Designing a small binder for BolA-like protein 3

The site on this flatworm BolA-like protein 3 posed a problem of mixed chemistry. A helix bearing both greasy and basic side chains lay beside a strand and a short loop, and an 82-residue binder had to accommodate them without burying polar groups unpartnered. All structures and binding outcomes here came from computation, not experiment.

Target sequence: MFMPVFGKKPCNIALFARLLATVGETRLTKILAKTFVKARLIEVSDVSGGCGAMYKIRIESEDFGGMSVLSQHRAVKEALKSEIKDMHGLTISTKY

Starting binder: GNIILILIDENGNERERSLDDVIDEILEEYKSEYSEEELEELRESIRKMLISKGYSDGKKVDEDELYAFIDTYILFPAFKKN

Predicted structure:
């Protein structure tokens, strides 16, 4: 019987290498890239030690043209609405 | 006491708004998602959080950024963390 190779890790796992993305970071980045097709920058950082509980998200995109910052953040939240339910914290930064 | 912020709009114009009025304006969009008791708890949580981050009488802040910050904070209310 096989087990997923260590899929559950303690929240205080040592800092990930700066060059490695978590599964959660990759998943959220793919969702955002599909939504914000004109994005110049999408950065997703798990700030909960790899547990997927807390994220910082930064998006710079022409898709935000003519939008208030509030509207930009709401668009990000709408794109991630099914993912947010599993989070405990989120910080969003957007730029047109 | 009342905390009066100086909000800077997209055109650089300044206007005074009470901290509580800003919070209530944003919570208006969530009145269908929360009970009155939950809204009051959320209002107090937001107020305490803003004060702890240095929002004080006369502070100048970008209006859109303040509204967006509060709108995201609402996603994780304390009364759902039990």
């Amino acid at each position: 019987m096989f087990m997923p190779v260590f899929g559950k890790k303690p929240c205080n796992i040592a800092l990930f290498a700066r060059l490695l993305a978590t599964v959660g970071e990759t998943r959220l980045t793919k969702i955002l890239a599909k939504t914000f097709v004109k994005a110049r920058l999408i950065e997703v950082s798990d700030v909960s030690g790899g547990c997927g509980a807390m994220y910082k998200i930064r998006i710079e995109s022409e898709d935000f043209g003519g939008m208030s910052v509030l509207s930009q953040h709401r668009a990000v939240k709408e794109a991630l609405k099914s993912e947010i339910k599993d989070m405990h914290g989120l910080t969003i930064s957007t730029k047109y | 006491g009342n905390i009066i912020l100086i909000l800077i709009d997209e055109n650089g114009n300044e206007r005074e708004r009470s901290l509580d009025d800003v919070i209530d304006e944003i919570l208006e969009e969530y009145k269908s998602e929360y009970s009155e008791e939950e809204l009051e708890e959320l209002r107090e949580s937001i107020r305490k959080m803003l004060i702890s981050k240095g929002y004080s009488d006369g502070k100048k802040v970008d209006e859109d950024e303040l509204y967006a910050f509060i709108d995201t904070y609402i996603l994780f209310p304390a009364f759902k963390k039990n």

The starting binder had no reliable docked position. Each design was compared with the reference, the best one up to that point. Mutations always refer to the binder.

The Tyr67→Asp + Ala68→Ser variant, changed in the third helix, was predicted to be less able to bind. Like the start, it found no convincing pose, so there were no contacts to explain the decline. The start remained the reference.

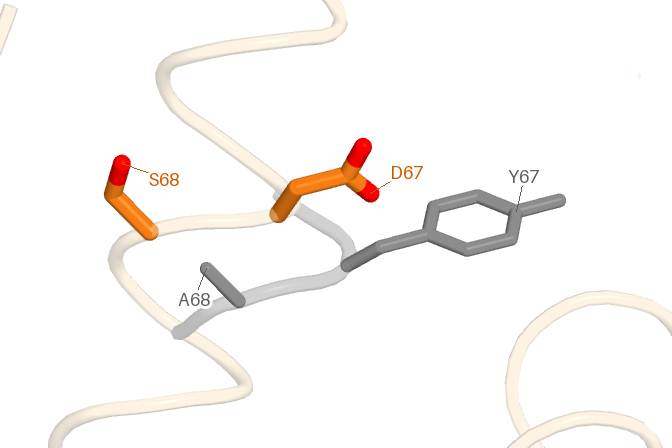
Tyr67→Asp + Ala68→Ser, superimposed, with old side chains gray and new ones orange; target residues, blue in these close-ups, are too distant to appear. Here and below, any dashes link polar atoms that lie close in one sampled model; the text follows the consensus of the predictions, so the two can differ.

Judged against the reference, Ala68→Asn conferred greatly improved predicted binding. A defined complex emerged, with Asn68 against the target's Thr91 and Ile92 and hydrogen bonded to the Ile92 backbone. An amide can pair with a strand's main chain as a methyl group cannot, which probably fixed the binder in place. This became the reference.

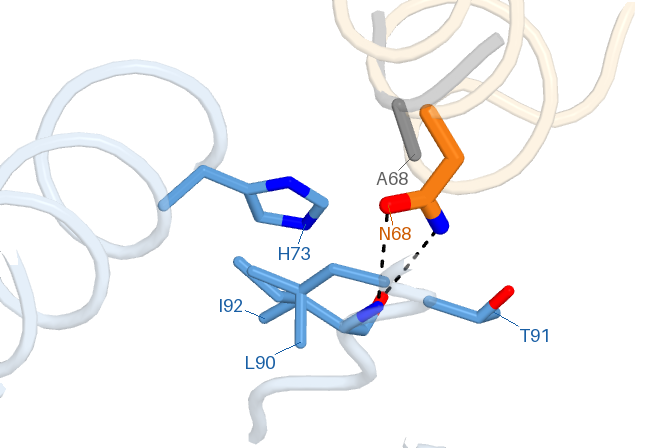
Ala68→Asn, superimposed, with target His73, Leu90, Thr91 and Ile92.

With Glu29→Arg in the first helix, the complex was expected to be much less stable. Glu29 had formed salt bridges with the target's Arg74 and Lys77. Reversing its charge presumably turned attraction into repulsion, and the defined pose disappeared.

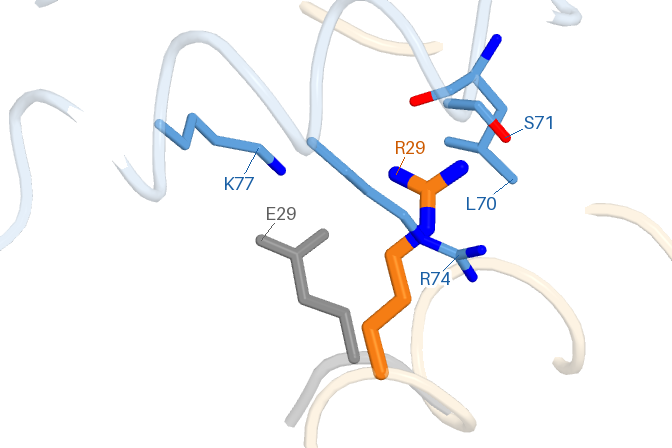
Glu29→Arg, superimposed, with target Leu70, Ser71, Arg74 and Lys77.

Glu10→Ser + Asp64→Asn appeared to boost predicted binding. In its loop, Ser10 still packed against the target's Lys95, but bonded to the backbone of Thr94 instead of Tyr96. Asn64, in the third helix, kept the aspartate's packing and hydrogen bond with target His73, touched Ser93 and also bonded to the Thr94 backbone. Neutral hydrogen bond donors seemed to suit this strand, though neither mutation could be credited alone. Both were carried forward.

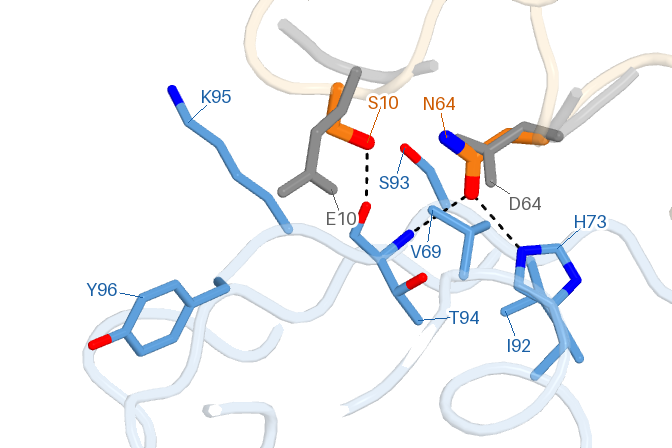
Glu10→Ser + Asp64→Asn with target Val69, His73 and Ile92 through Tyr96.

Tyr67→Phe registered as making little difference to predicted affinity. Either ring lay against the target's Val69 and Leu70, suggesting that the hydroxyl added little on this greasy patch. Tyr67 stayed.

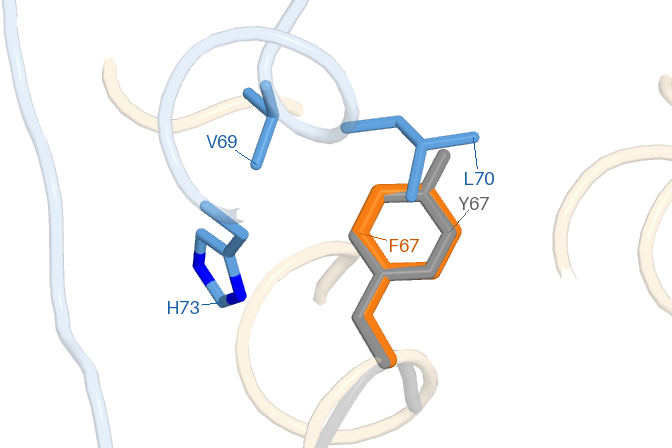
Tyr67→Phe with target Val69, Leu70 and His73.

The Glu63→Phe + Asn68→Phe variant was computed to be far less able to bind. Glu63, in the third helix, had rested on target Val69, and Asn68 had held the Ile92 backbone. No credible pose survived. A phenyl ring could not replace that hydrogen bond, although either mutation might have done harm.

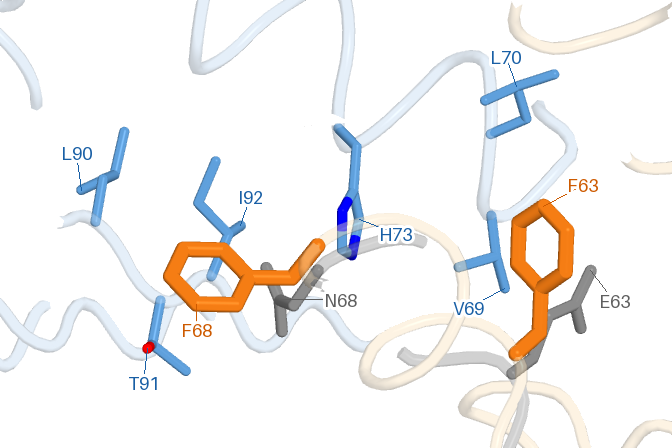
Glu63→Phe + Asn68→Phe, superimposed, with target Val69, Leu70, His73 and Leu90 through Ile92.

Against the reference, Ser10→Glu + Asn68→Val sharply diminished predicted binding. The binder no longer docked reliably, having given up the side chains that bonded to target Thr94 and Ile92. Since Glu10 had been present in an earlier docked design, the nonpolar valine was the likelier cause.

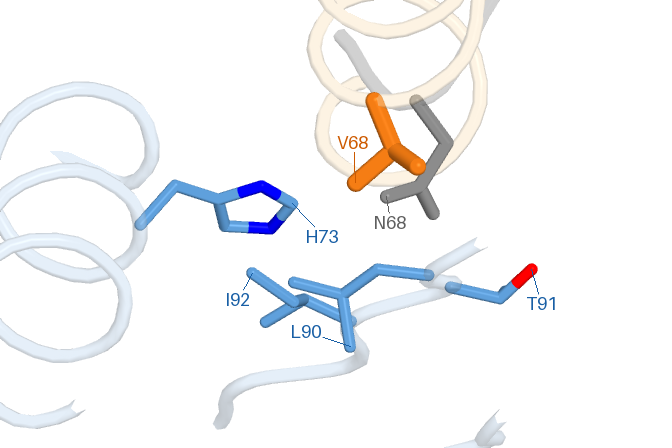
Asn68→Val, superimposed, with target His73, Leu90, Thr91 and Ile92.

Given Glu25→Met in the first helix, the modelled complex was about as stable as before. Both residues packed on target Leu70 and bonded to Arg74 through their own backbone, which would explain why the charge was dispensable. The neighbouring Ile26 lost touch with Leu70, and the mutation was not kept.

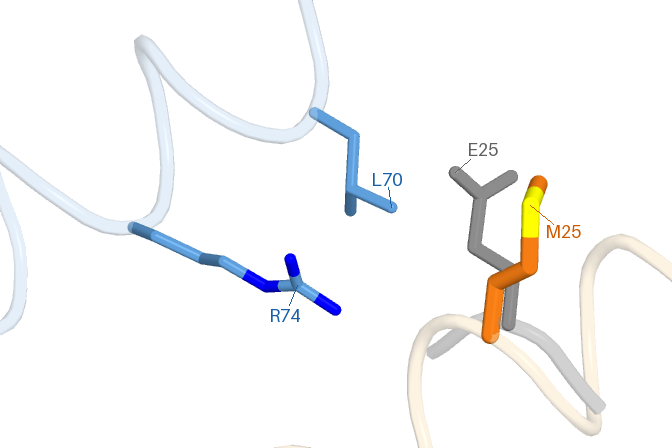
Glu25→Met with target Leu70 and Arg74.

Asn11→Gln + Glu29→Met appeared to compromise predicted binding severely. Loop residue 11, which had only grazed target Lys95, gained a hydrogen bond to the Tyr96 backbone. Met29 still packed on Arg74, but the salt bridges to Arg74 and Lys77 were gone, as was the backbone bond from the binder's Glu25. The lost charge was the probable cause, though it was not isolated.

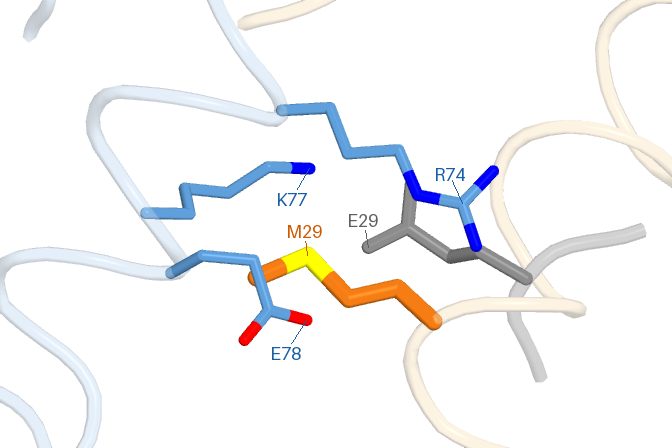
Glu29→Met with target Arg74, Lys77 and Glu78.

Asn68→Pro was flagged for a large loss of predicted affinity. This mutation alone abolished the defined pose. Proline has no side-chain amide to offer the target's Ile92 backbone, and it may also have distorted the binder's helix.

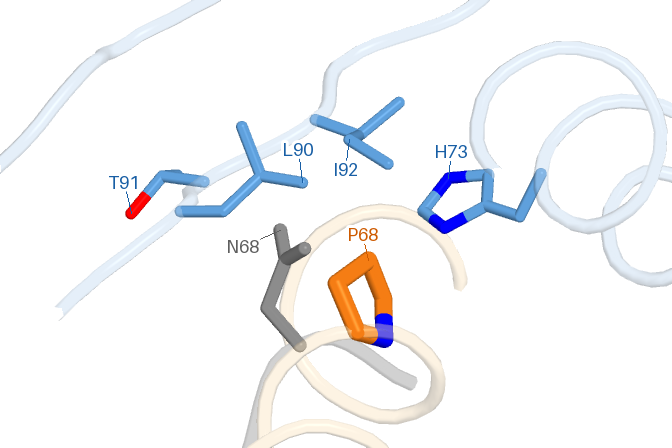
Asn68→Pro, superimposed, with target His73, Leu90, Thr91 and Ile92.

Leu75→Met, in the third helix, was predicted to leave the binder about as able to bind. Methionine packed on target Lys77, which leucine had only brushed, but the binder's Phe76 lost contact with Ile84. The changes may have cancelled, and Leu75 stayed.

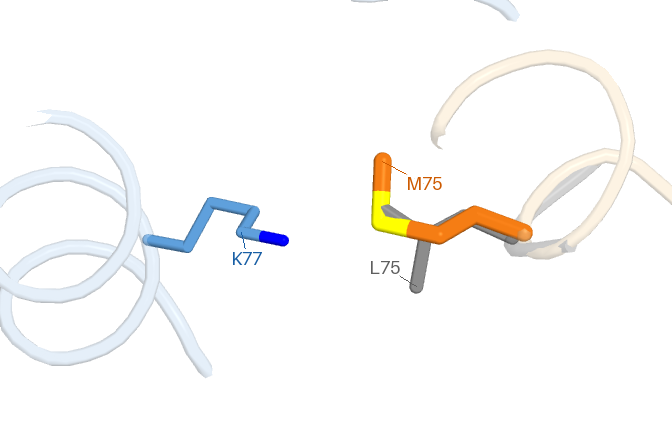
Leu75→Met with target Lys77.

Relative to the reference, Thr72→Asn + Phe79→Tyr improved computed binding. Thr72 had scarcely reached target Leu90, whereas Asn72 hydrogen bonded to its backbone, one helical turn along from Asn68. In the following loop, Tyr79 skimmed target Met54 and His88, where phenylalanine had made no lasting contact. Elsewhere, Glu29 stopped packing on Arg74 but kept its salt bridges. The new backbone bond was the more plausible source of the gain, but the mutations were tested only together. Both entered the reference.

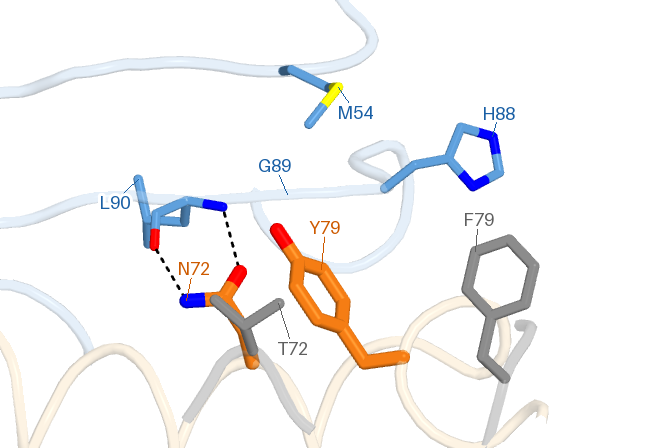
Thr72→Asn + Phe79→Tyr, superimposed, with target Met54, His88, Gly89 and Leu90.

With Ser10→Thr + Asn64→Tyr, the complex was expected to be far less stable. Thr10 lost serine's bond to the target's Thr94 backbone and its packing on Lys95. Tyr64 kept a Thr94 backbone bond and spread further, reaching Val69, Gln72 and Ser93, but no longer hydrogen bonded to His73. The binder's Ile26 also left Leu70, while Glu29 regained packing on Arg74. A broader footprint apparently did not make up for the specific contacts lost.

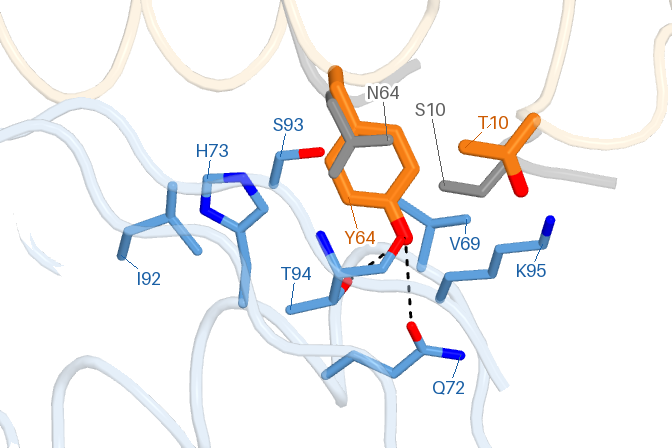
Ser10→Thr + Asn64→Tyr with target Val69, Gln72, His73 and Ile92 through Lys95.

Glu29→Arg, tried on the newer reference, again appeared to weaken predicted binding greatly. This time a pose persisted, with Arg29 pressed against the target's like-charged Arg74 and both salt bridges gone, supporting the electrostatic explanation.

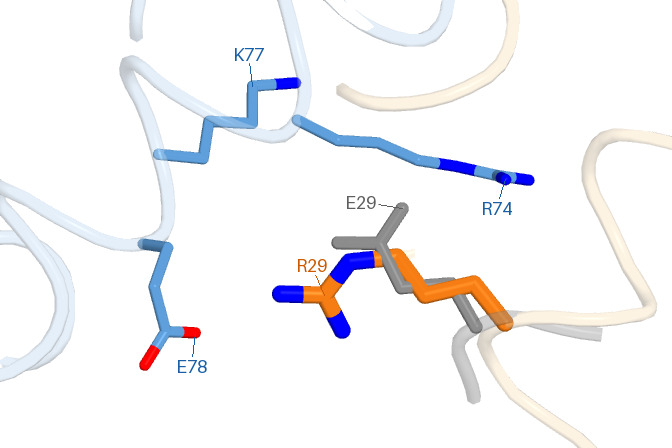
Glu29→Arg with target Arg74, Lys77 and Glu78.

Arg17→Met registered as roughly neutral for predicted affinity. Neither side chain at this position on the binder's second strand made sustained contact with the target. Arg17 was retained.

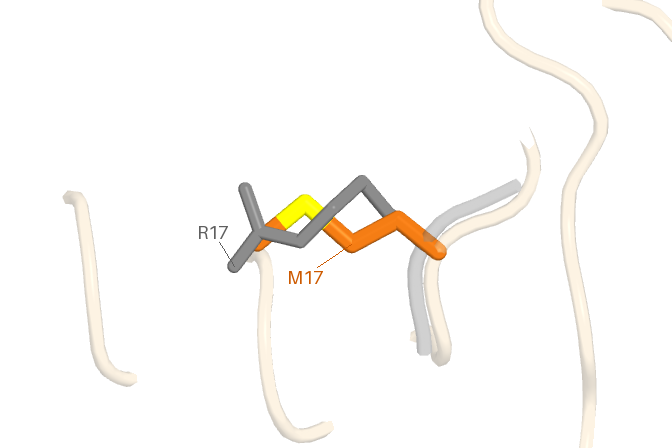
Arg17→Met, with no target residue near enough to draw.

The Tyr30→Leu variant was predicted to be much less able to bind. From the first helix, Tyr30 had hydrogen bonded to target Lys77, while leucine made no lasting contact. Glu29 also lost its salt bridge to Lys77, and Glu25 its backbone bond to Arg74. New contacts with Arg74, a salt bridge from the binder's Asp71 and packing from Glu29, did not compensate. The tyrosine may have helped hold the lysine in position.

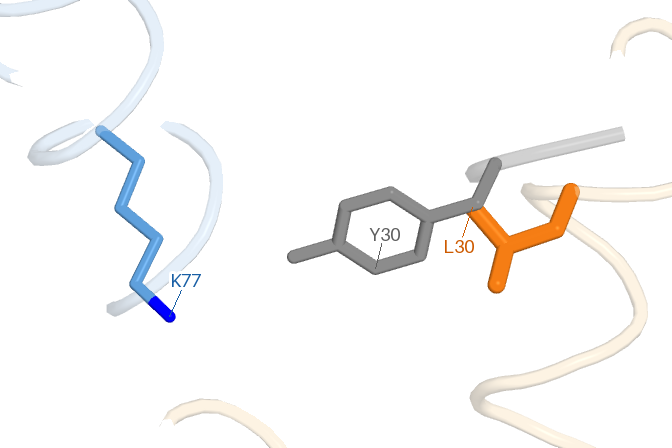
Tyr30→Leu with target Lys77.

Judged against the reference, Glu25→Lys + Phe76→Trp conferred no real change in predicted binding. Lys25 kept the Leu70 packing and the backbone bond to Arg74. In the loop after the third helix, Trp76 covered the same target residues as phenylalanine, Ile84 and Met87 through Leu90, and added a bond to the Met87 backbone. The binder's Asn11 also engaged Lys95 and Tyr96, and Glu29 packed on Arg74. Why these additions brought no gain was unclear, and neither mutation was kept.

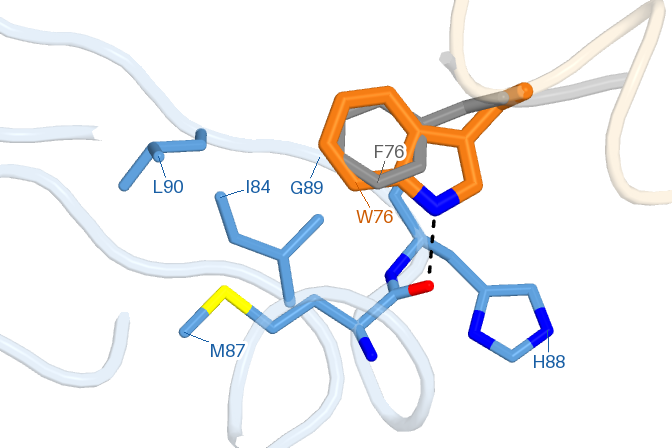
Phe76→Trp with target Ile84 and Met87 through Leu90.

The best design overall carried Glu10→Ser + Asp64→Asn + Ala68→Asn + Thr72→Asn + Phe79→Tyr. It had a confidently modelled interface and was predicted to bind far better than the start.

Final binder: GNIILILIDSNGNERERSLDDVIDEILEEYKSEYSEEELEELRESIRKMLISKGYSDGKKVDENELYNFIDNYILFPAYKKN

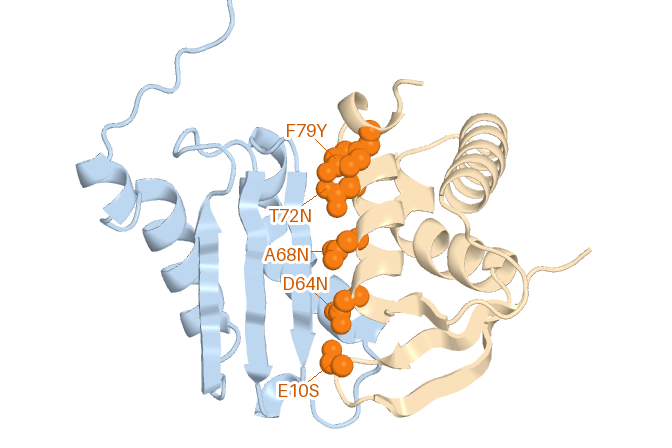
The final complex, with the target pale blue, the binder pale orange and the mutated side chains as orange spheres.

Above all, the predictions favored compact polar side chains along the backbone of the target's strand. The binder's Asn64, Asn68 and Asn72, on successive helical turns, met Thr94, Ile92 and Leu90, with Ser10 also holding Thr94. Asn68 had the firmest support, since no design lacking it docked convincingly. The target's basic Arg74 and Lys77 called for an acid at binder position 29, with Tyr30 and Asp71 also engaging Lys77.

Hydrophobic packing completed the modelled interface. An aromatic ring at binder position 67 covered target Val69 and Leu70, helped by Glu63 and Ile26, while Leu75 met Ile84 and an aromatic at 76 covered Ile84 and the Met87 to Leu90 stretch. Binder positions 17 and 25 tolerated the changes tried. The predictions argued against a positive charge at 29, leucine at 30, nonpolar residues or proline at 68, and enlarging 10 and 64 together, even when that touched more of the target.